# Reading a minibinder interface on an alpha/beta fold hydrolase

The target, an alpha/beta fold hydrolase from Eubacteriales, or possibly one domain of it: MNYVEYGKENSNVIILLHGGGLSWWNYKEAAERLQTDYHVVLPILDGHAGCDKQFTTIENNALDIIEFVNSKLGGSVLMMGGLSLGGQILLEILSQRKDICKYAIVELRRIKTI

The starting design, a 91-residue minibinder: MKRVSIERLEGENVLRGVLEEIDEDSTIRAEIYYYEEEERILIVIDIEEDDPDDDDLDDEMEEMAEFLKDMIDYNLDEDGEEFIRRLLEEN

Modelled complex:
């Protein structure tokens, strides 16, 4: 799993999952503000960051993130957030591992239909 | 129009706070779930817009970072109902 991180010296971890068609930089400004107090991890979702157009499923991305948390971060983090696609992945993560984080925030955006 | 409510969900030891704000161009609904026994919080923000404006994205990310910091700070100082009420009234 590819990712960018800020504030690695901090003990409390925050993971932020970017929206579809974006990449880790979707949360760059938030991470820069949070890094003073938190270790911020910004995963790069499969099919983004200059890869070709093949996508992965929400379930596969959720499994990759759970594996990362288990193997590199001790099995849980303080907080996870996600925007749109990243929010849907976060909801899938929570459905599989409700104890993976203490705070979860999901932001969903939709265009109003007629 | 802005409406706020807090209720306890039967059988789950969960407090649910709801904020709904309806304007001409958008509807925002925020739901906060405080799972008391597990001491976990889930916030779901659902935004429906007629014509989203790209210029707002950077400002929204900065506001999100401040909101996350406040959410963590509030939980340290308050019980569940007061925590939800404060979050909803400040947003």
């Amino acid at each position: 799993m590819n990712y960018v991180e800020y504030g690695k010296e901090n003990s409390n971890v925050i993971i932020l999952l970017h929206g579809g068609g974006l990449s880790w930089w979707n949360y760059k400004e938030a991470a820069e503000r949070l890094q003073t107090d938190y270790h911020v991890v910004l995963p790069i979702l499969d099919g983004h960051a200059g890869c070709d157009k093949q996508f992965t499923t929400i379930e596969n991305n959720a499994l990759d993130i759970i594996e990362f948390v288990n193997s590199k971060l001790g099995g849980s983090v303080l907080m996870m957030g996600g925007l749109s696609l990243g929010g849907q992945i976060l909801l899938e993560i929570l459905s599989q591992r409700k104890d993976i984080c203490k705070y979860a925030i999901v932001e969903l955006r939709r265009i109003k239909t007629i | 129009m802005k409406r706020v409510s807090i209720e306890r969900l039967e059988g789950e030891n969960v407090l649910r706070g709801v904020l709904e704000e309806i304007d001409e161009d958008s509807t925002i609904r925020a739901e906060i779930y405080y799972y008391e026994e597990e001491e976990r919080i889930l916030i779901v923000i659902d935004i429906e817009e007629d014509d989203p404006d790209d210029d707002d994205l950077d400002d929204e990310m900065e506001e999100m970072a401040e909101f996350l910091k406040d959410m963590i700070d509030y939980n340290l100082d308050e019980d569940g109902e007061e925590f939800i009420r404060r979050l909803l009234e400040e947003n």

The binder's fourth strand pairs with the target's backbone from K102 to K112. Its first helix lies across a largely hydrophobic target surface that includes Y27, L34, M79, Y103 and I105, with the charged E29 and R33 alongside.

All structures and binding changes here are computed predictions, not observations. Each mutant makes one substitution in the running best, initially the starting design, and only improvements are carried forward.

## The paired strand and the helix's acidic residues

Is R40Q expected to enhance or reduce affinity? Neither. On the binder's strand, glutamine keeps arginine's packing against target K98 and K102 and its hydrogen bond to the K98 backbone, adding one to the C101 backbone. The positive charge seems dispensable.

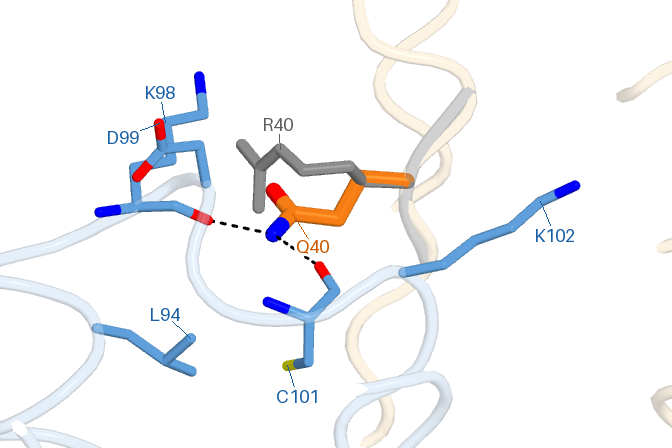
R40Q, with the old side chain gray, the new one orange, and target L94, K98, D99, C101 and K102 blue. Throughout, dashed lines are the polar contacts of just the one model drawn; the description keeps to bonds found in a majority of the models.

Briefly: I43L and binding? No real effect is predicted. Both hydrophobic isomers rest against target I105, while the backbone pairs with A104 and V106.

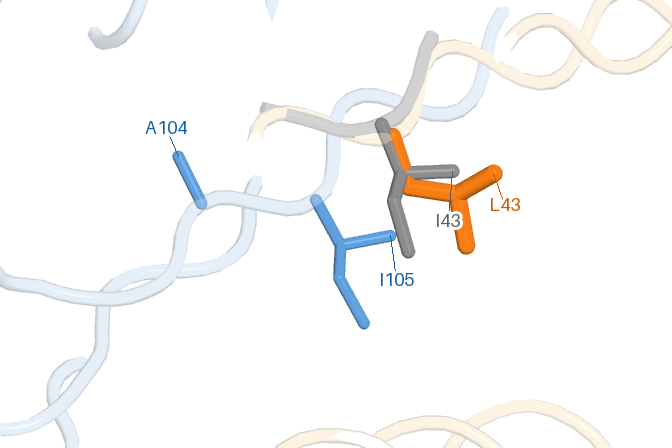
I43L beside target A104 and I105.

True or false: relative to the running best, D58E would favor binding? False; modelled binding stays about the same. The longer helix side chain now touches target E29, but still puts one negative charge near another.

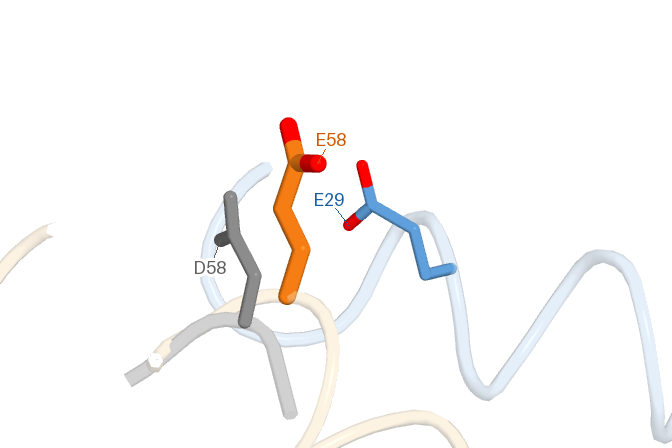
D58E beside target E29.

Please excuse the basic question, but what does I47L do to predicted affinity? It reduces it sharply. Isoleucine lies against target E107 and R109 and pairs with the backbone of L108 and R110. With leucine, the E107 and R110 contacts disappear, the binder shifts, and its D50 leaves target K112. Leucine's shape may fit this end of the strand poorly.

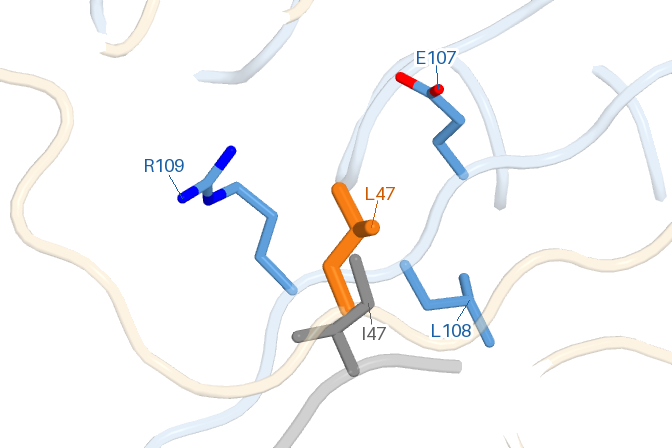
I47L with target E107, L108 and R109.

Is I47Y expected to strengthen or weaken binding? Neither. Tyrosine preserves isoleucine's packing on target E107 and R109, along with the backbone pairing. The position therefore appears to accept a large ring and does not require isoleucine's branching next to the backbone.

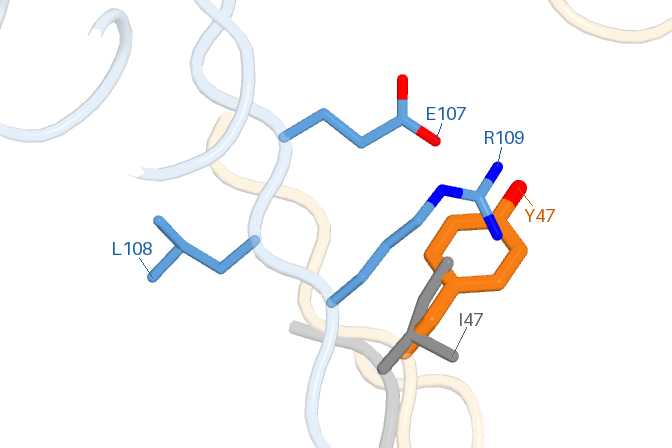
I47Y with target E107, L108 and R109.

In short: E62L and binding? Little changes in the prediction. On the helix, leucine replaces a like-charge encounter with target E29 by simple packing, which suggests that the repulsion costs little.

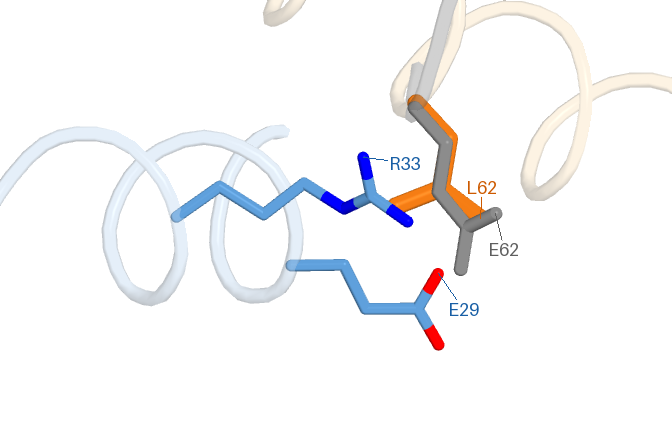
E62L near target E29 and R33.

True or false: E48R would favor binding? False; it is predicted to disfavor binding strongly. Glutamate on the strand rests against target K112, whereas the mutant cannot be placed reliably on the target. Repulsion from target R109, R110 and K112 is plausible, though there are no dependable contacts to confirm it.

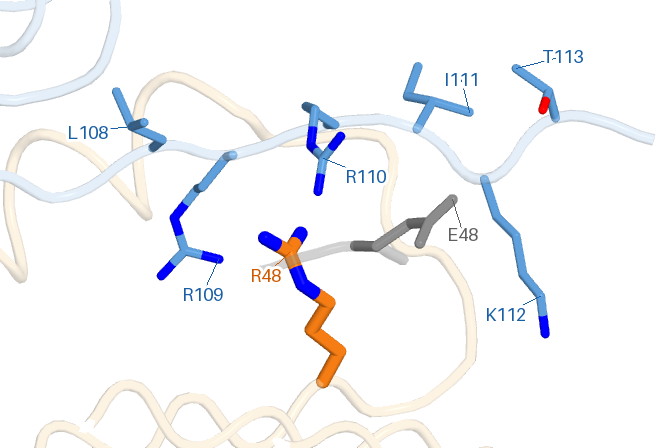
E48R laid onto the earlier design's pose, with target L108 through T113.

What, simply put, does I45L do to affinity? It is expected to leave it alone. Backbone pairing with target V106 and L108 persists, and leucine's added contact with E107 brings no evident benefit.

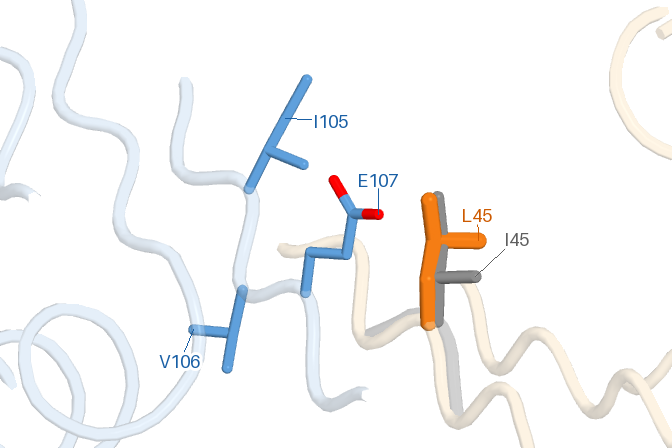
I45L with target I105, V106 and E107.

Should we expect I41F to enhance or reduce affinity? Neither. Like isoleucine, phenylalanine offers target Y103 a hydrophobic surface while its backbone pairs with K102 and A104. Some helix contacts change, to no apparent net effect.

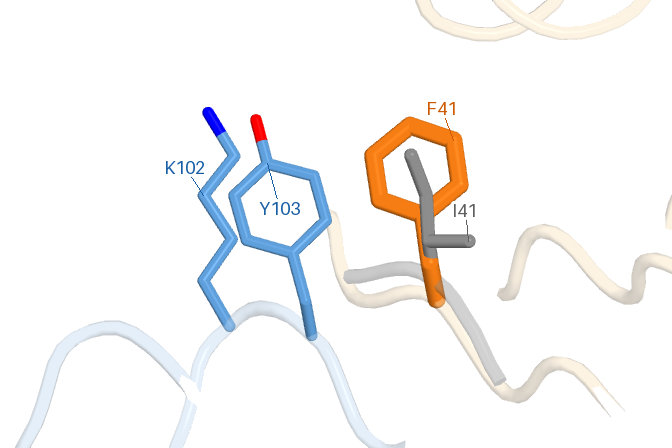
I41F beside target K102 and Y103.

Briefly: E66I and binding? The prediction hardly moves. Glutamate on the helix forms a salt bridge with target R33, while isoleucine finds no lasting partner. The bridge may contribute little, as is common where water competes for the charges.

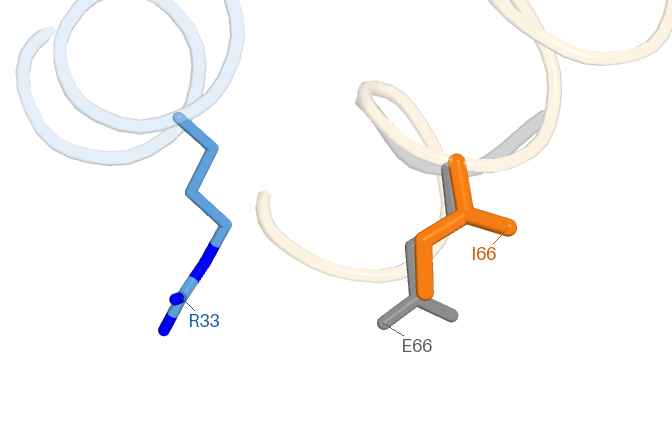
E66I near target R33.

## The middle of the helix and the start of the strand

True or false: relative to the running best, M64F would favor binding? True, according to the prediction, and this mutant becomes the running best. Methionine contacts target I105, whereas phenylalanine reaches L16 and Y27. Binder M61 also gains contact with target E29 and A30, and binder E60 no longer sits close to the like-charged target E107. A rigid aromatic ring may seat the helix better on this hydrophobic patch.

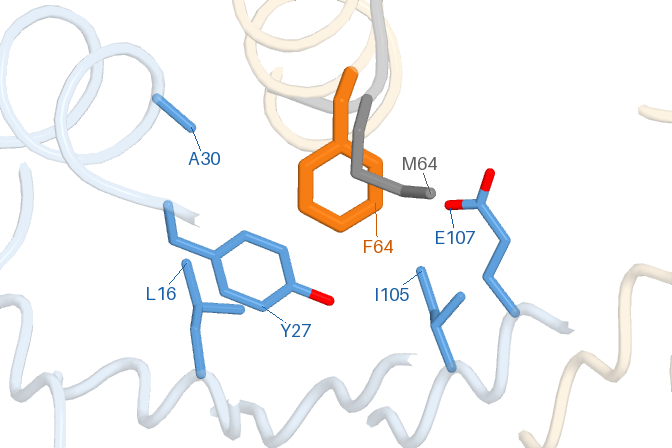
M64F among target L16, Y27, A30, I105 and E107.

A basic question: what does R40T do to affinity? It lowers predicted affinity. Threonine hydrogen-bonds to the backbone of target K98 and C101 but lacks arginine's packing on K98. Binder E38 also loses its salt bridge to K98, and binder I45 its contact with target E107. Since glutamine is tolerated in the starting design, threonine may be too short.

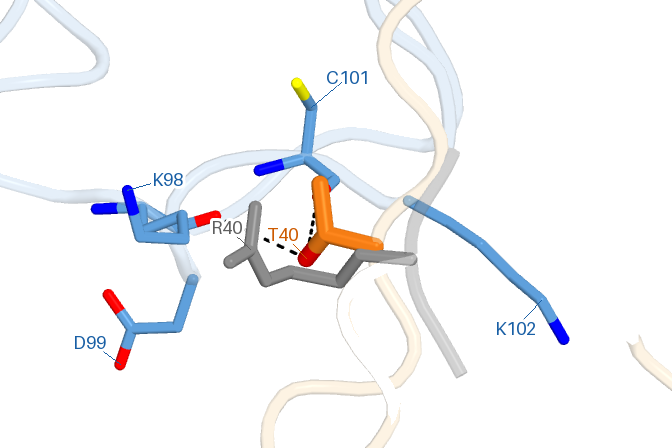
R40T with target K98, D99, C101 and K102.

Is A65Y expected to be affinity-enhancing or affinity-reducing? Expected to be reducing. Alanine tucks the helix against target A30, R33 and L34. Tyrosine keeps L34 but turns to L16 and Y27, both of which binder F64 loses. The two rings appear to compete for the same space.

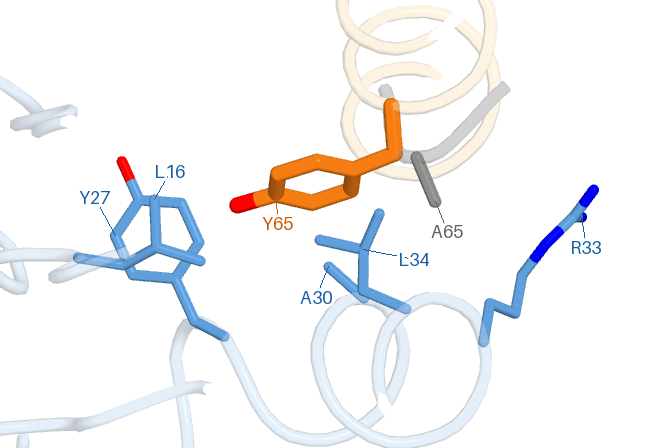
A65Y among target L16, Y27, A30, R33 and L34.

I41Q and binding? Predicted binding is badly impaired. Glutamine retains the backbone pairing and still touches target Y103, although contacts shift elsewhere and binder D50 loses a salt bridge to target K112. The local contacts do not explain the drop, but with isoleucine and phenylalanine both accepted, a polar amide probably suits Y103 poorly.

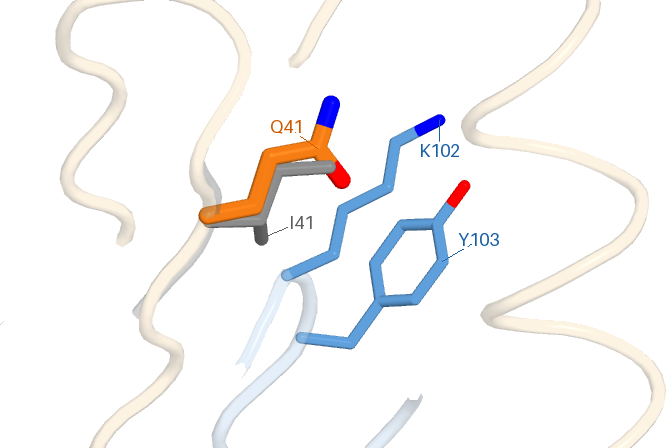
I41Q beside target K102 and Y103.

## A peripheral loop, the strand and the helix's edge

True or false: E24L would favor binding? False; modelled binding is far weaker. Either residue in this binder loop only grazes target K112. Elsewhere, binder N75 loses its hydrogen bond and packing with target Y103. That may matter, but nothing at position 24 itself accounts for the result.

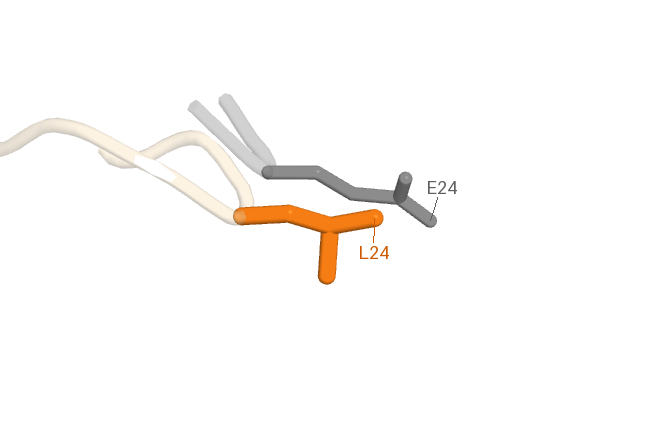
E24L, with no target residue close enough to draw.

What does R40M do to affinity for the target? It is predicted to reduce it. Methionine touches target L94, K98 and K102, but cannot donate arginine's hydrogen bond to the K98 backbone. As with threonine, binder E38 loses its salt bridge. Taken together, the substitutions suggest that position 40 needs both length and a polar tip.

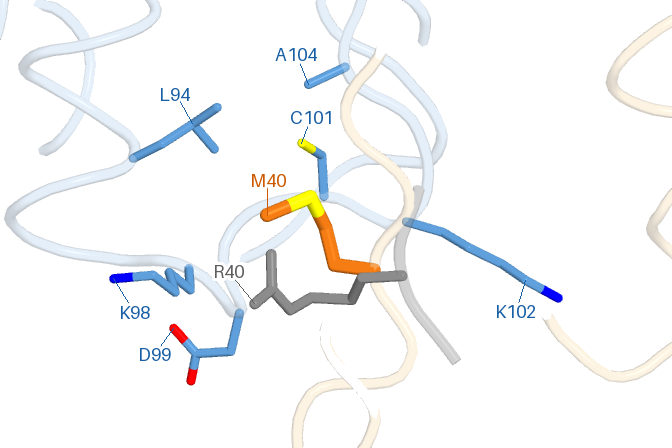
R40M with target L94, K98, D99, C101, K102 and A104.

Is I43L, now alongside F64, expected to enhance or reduce affinity? It is expected to enhance it, and this mutant becomes the running best. Leucine keeps isoleucine's contact with target I105 and the pairing with A104 and V106, while binder F64 loses target L16. These contacts do not explain the gain. Because the same substitution is neutral alongside M64, its value seems to depend on how helix and strand pack together.

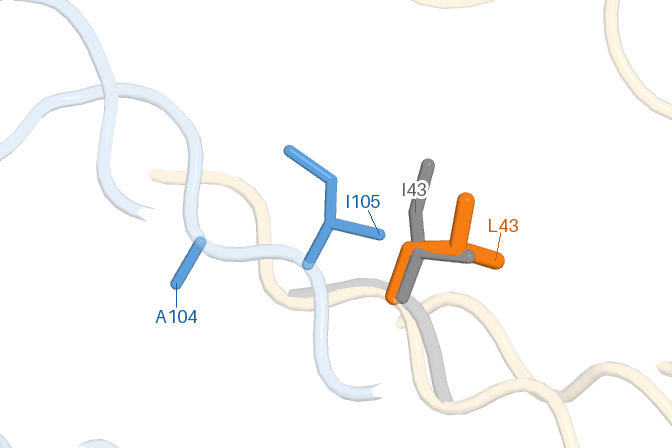
I43L beside target A104 and I105.

Briefly: L42Y and binding? It impairs predicted binding. Tyrosine keeps leucine's contact with target A104, reaches L94 and hydrogen-bonds to the K98 backbone. Added contacts do not account for a loss, though fitting a bulky ring with a polar hydroxyl here may carry a cost.

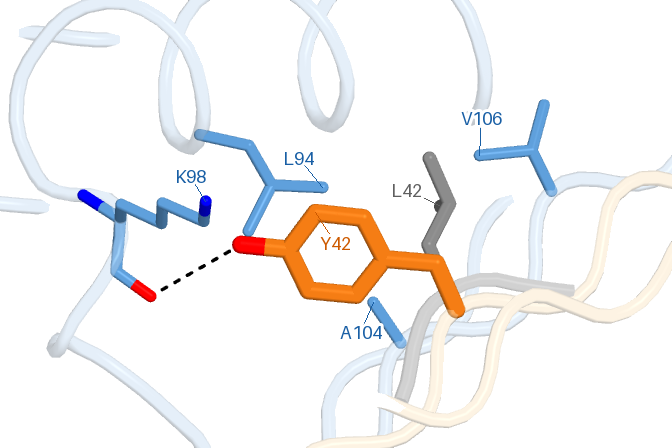
L42Y among target L94, K98, A104 and V106.

True or false: relative to the running best, L57F would favor binding? False; computed binding is essentially unaffected. Leucine on the helix has no consistent target partner, and phenylalanine reaches target N26. That polar residue probably offers the ring little.

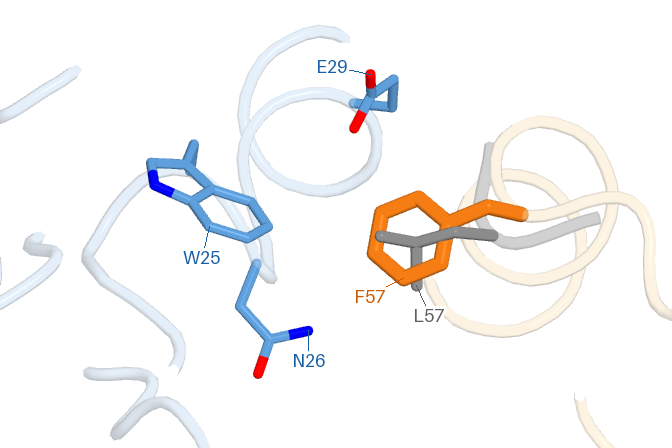
L57F near target W25, N26 and E29.

## The whole interface

The best design overall carries M64F and I43L, and is predicted to bind far better than the starting design.

Its sequence: MKRVSIERLEGENVLRGVLEEIDEDSTIRAEIYYYEEEERILLVIDIEEDDPDDDDLDDEMEEFAEFLKDMIDYNLDEDGEEFIRRLLEEN

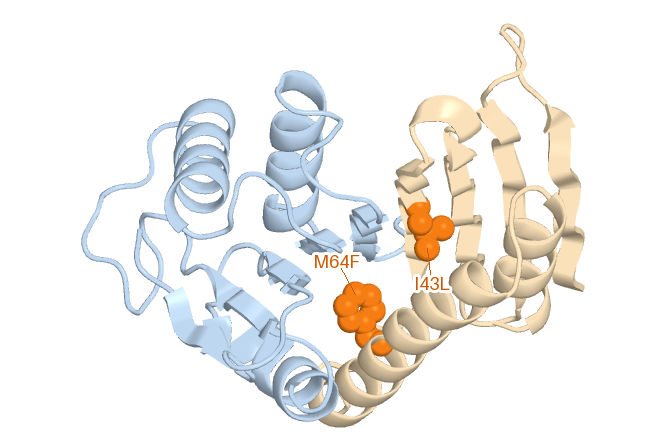
The final complex, with the target pale blue, the binder pale orange, and the substituted side chains L43 and F64 as orange spheres.

So what does this target want from a binder? The predictions favor a strand that stays paired with the target from K102 to K112, beside a helix that covers the hydrophobic surface around Y27, M79 and I105.

Along the binder's strand, they favor a long hydrogen-bond donor at 40, with neighboring E38 bridging to target K98, and a hydrophobic residue at 41 against target Y103. Leucine is preferred to tyrosine at 42, and to isoleucine at 43 once F64 is present. Position 45 accepts isoleucine or leucine, 47 accepts isoleucine or tyrosine, and glutamate suits 48, beside the target's positive charges.

On the binder's helix, they favor phenylalanine at 64 against target Y27, with a small residue at 65 to leave it room. Binder M61, L68, M71, I72 and N75 also line the interface, though no mutant tests them. The substitutions tried at 57, 58, 62 and 66 make little predicted difference.

The predictions argue most strongly against glutamine at 41, leucine at 47, arginine at 48 and, for unclear reasons, leucine at 24. They also disfavor a short or nonpolar side chain at 40 and tyrosine at 42 or 65, even where these bring new contacts.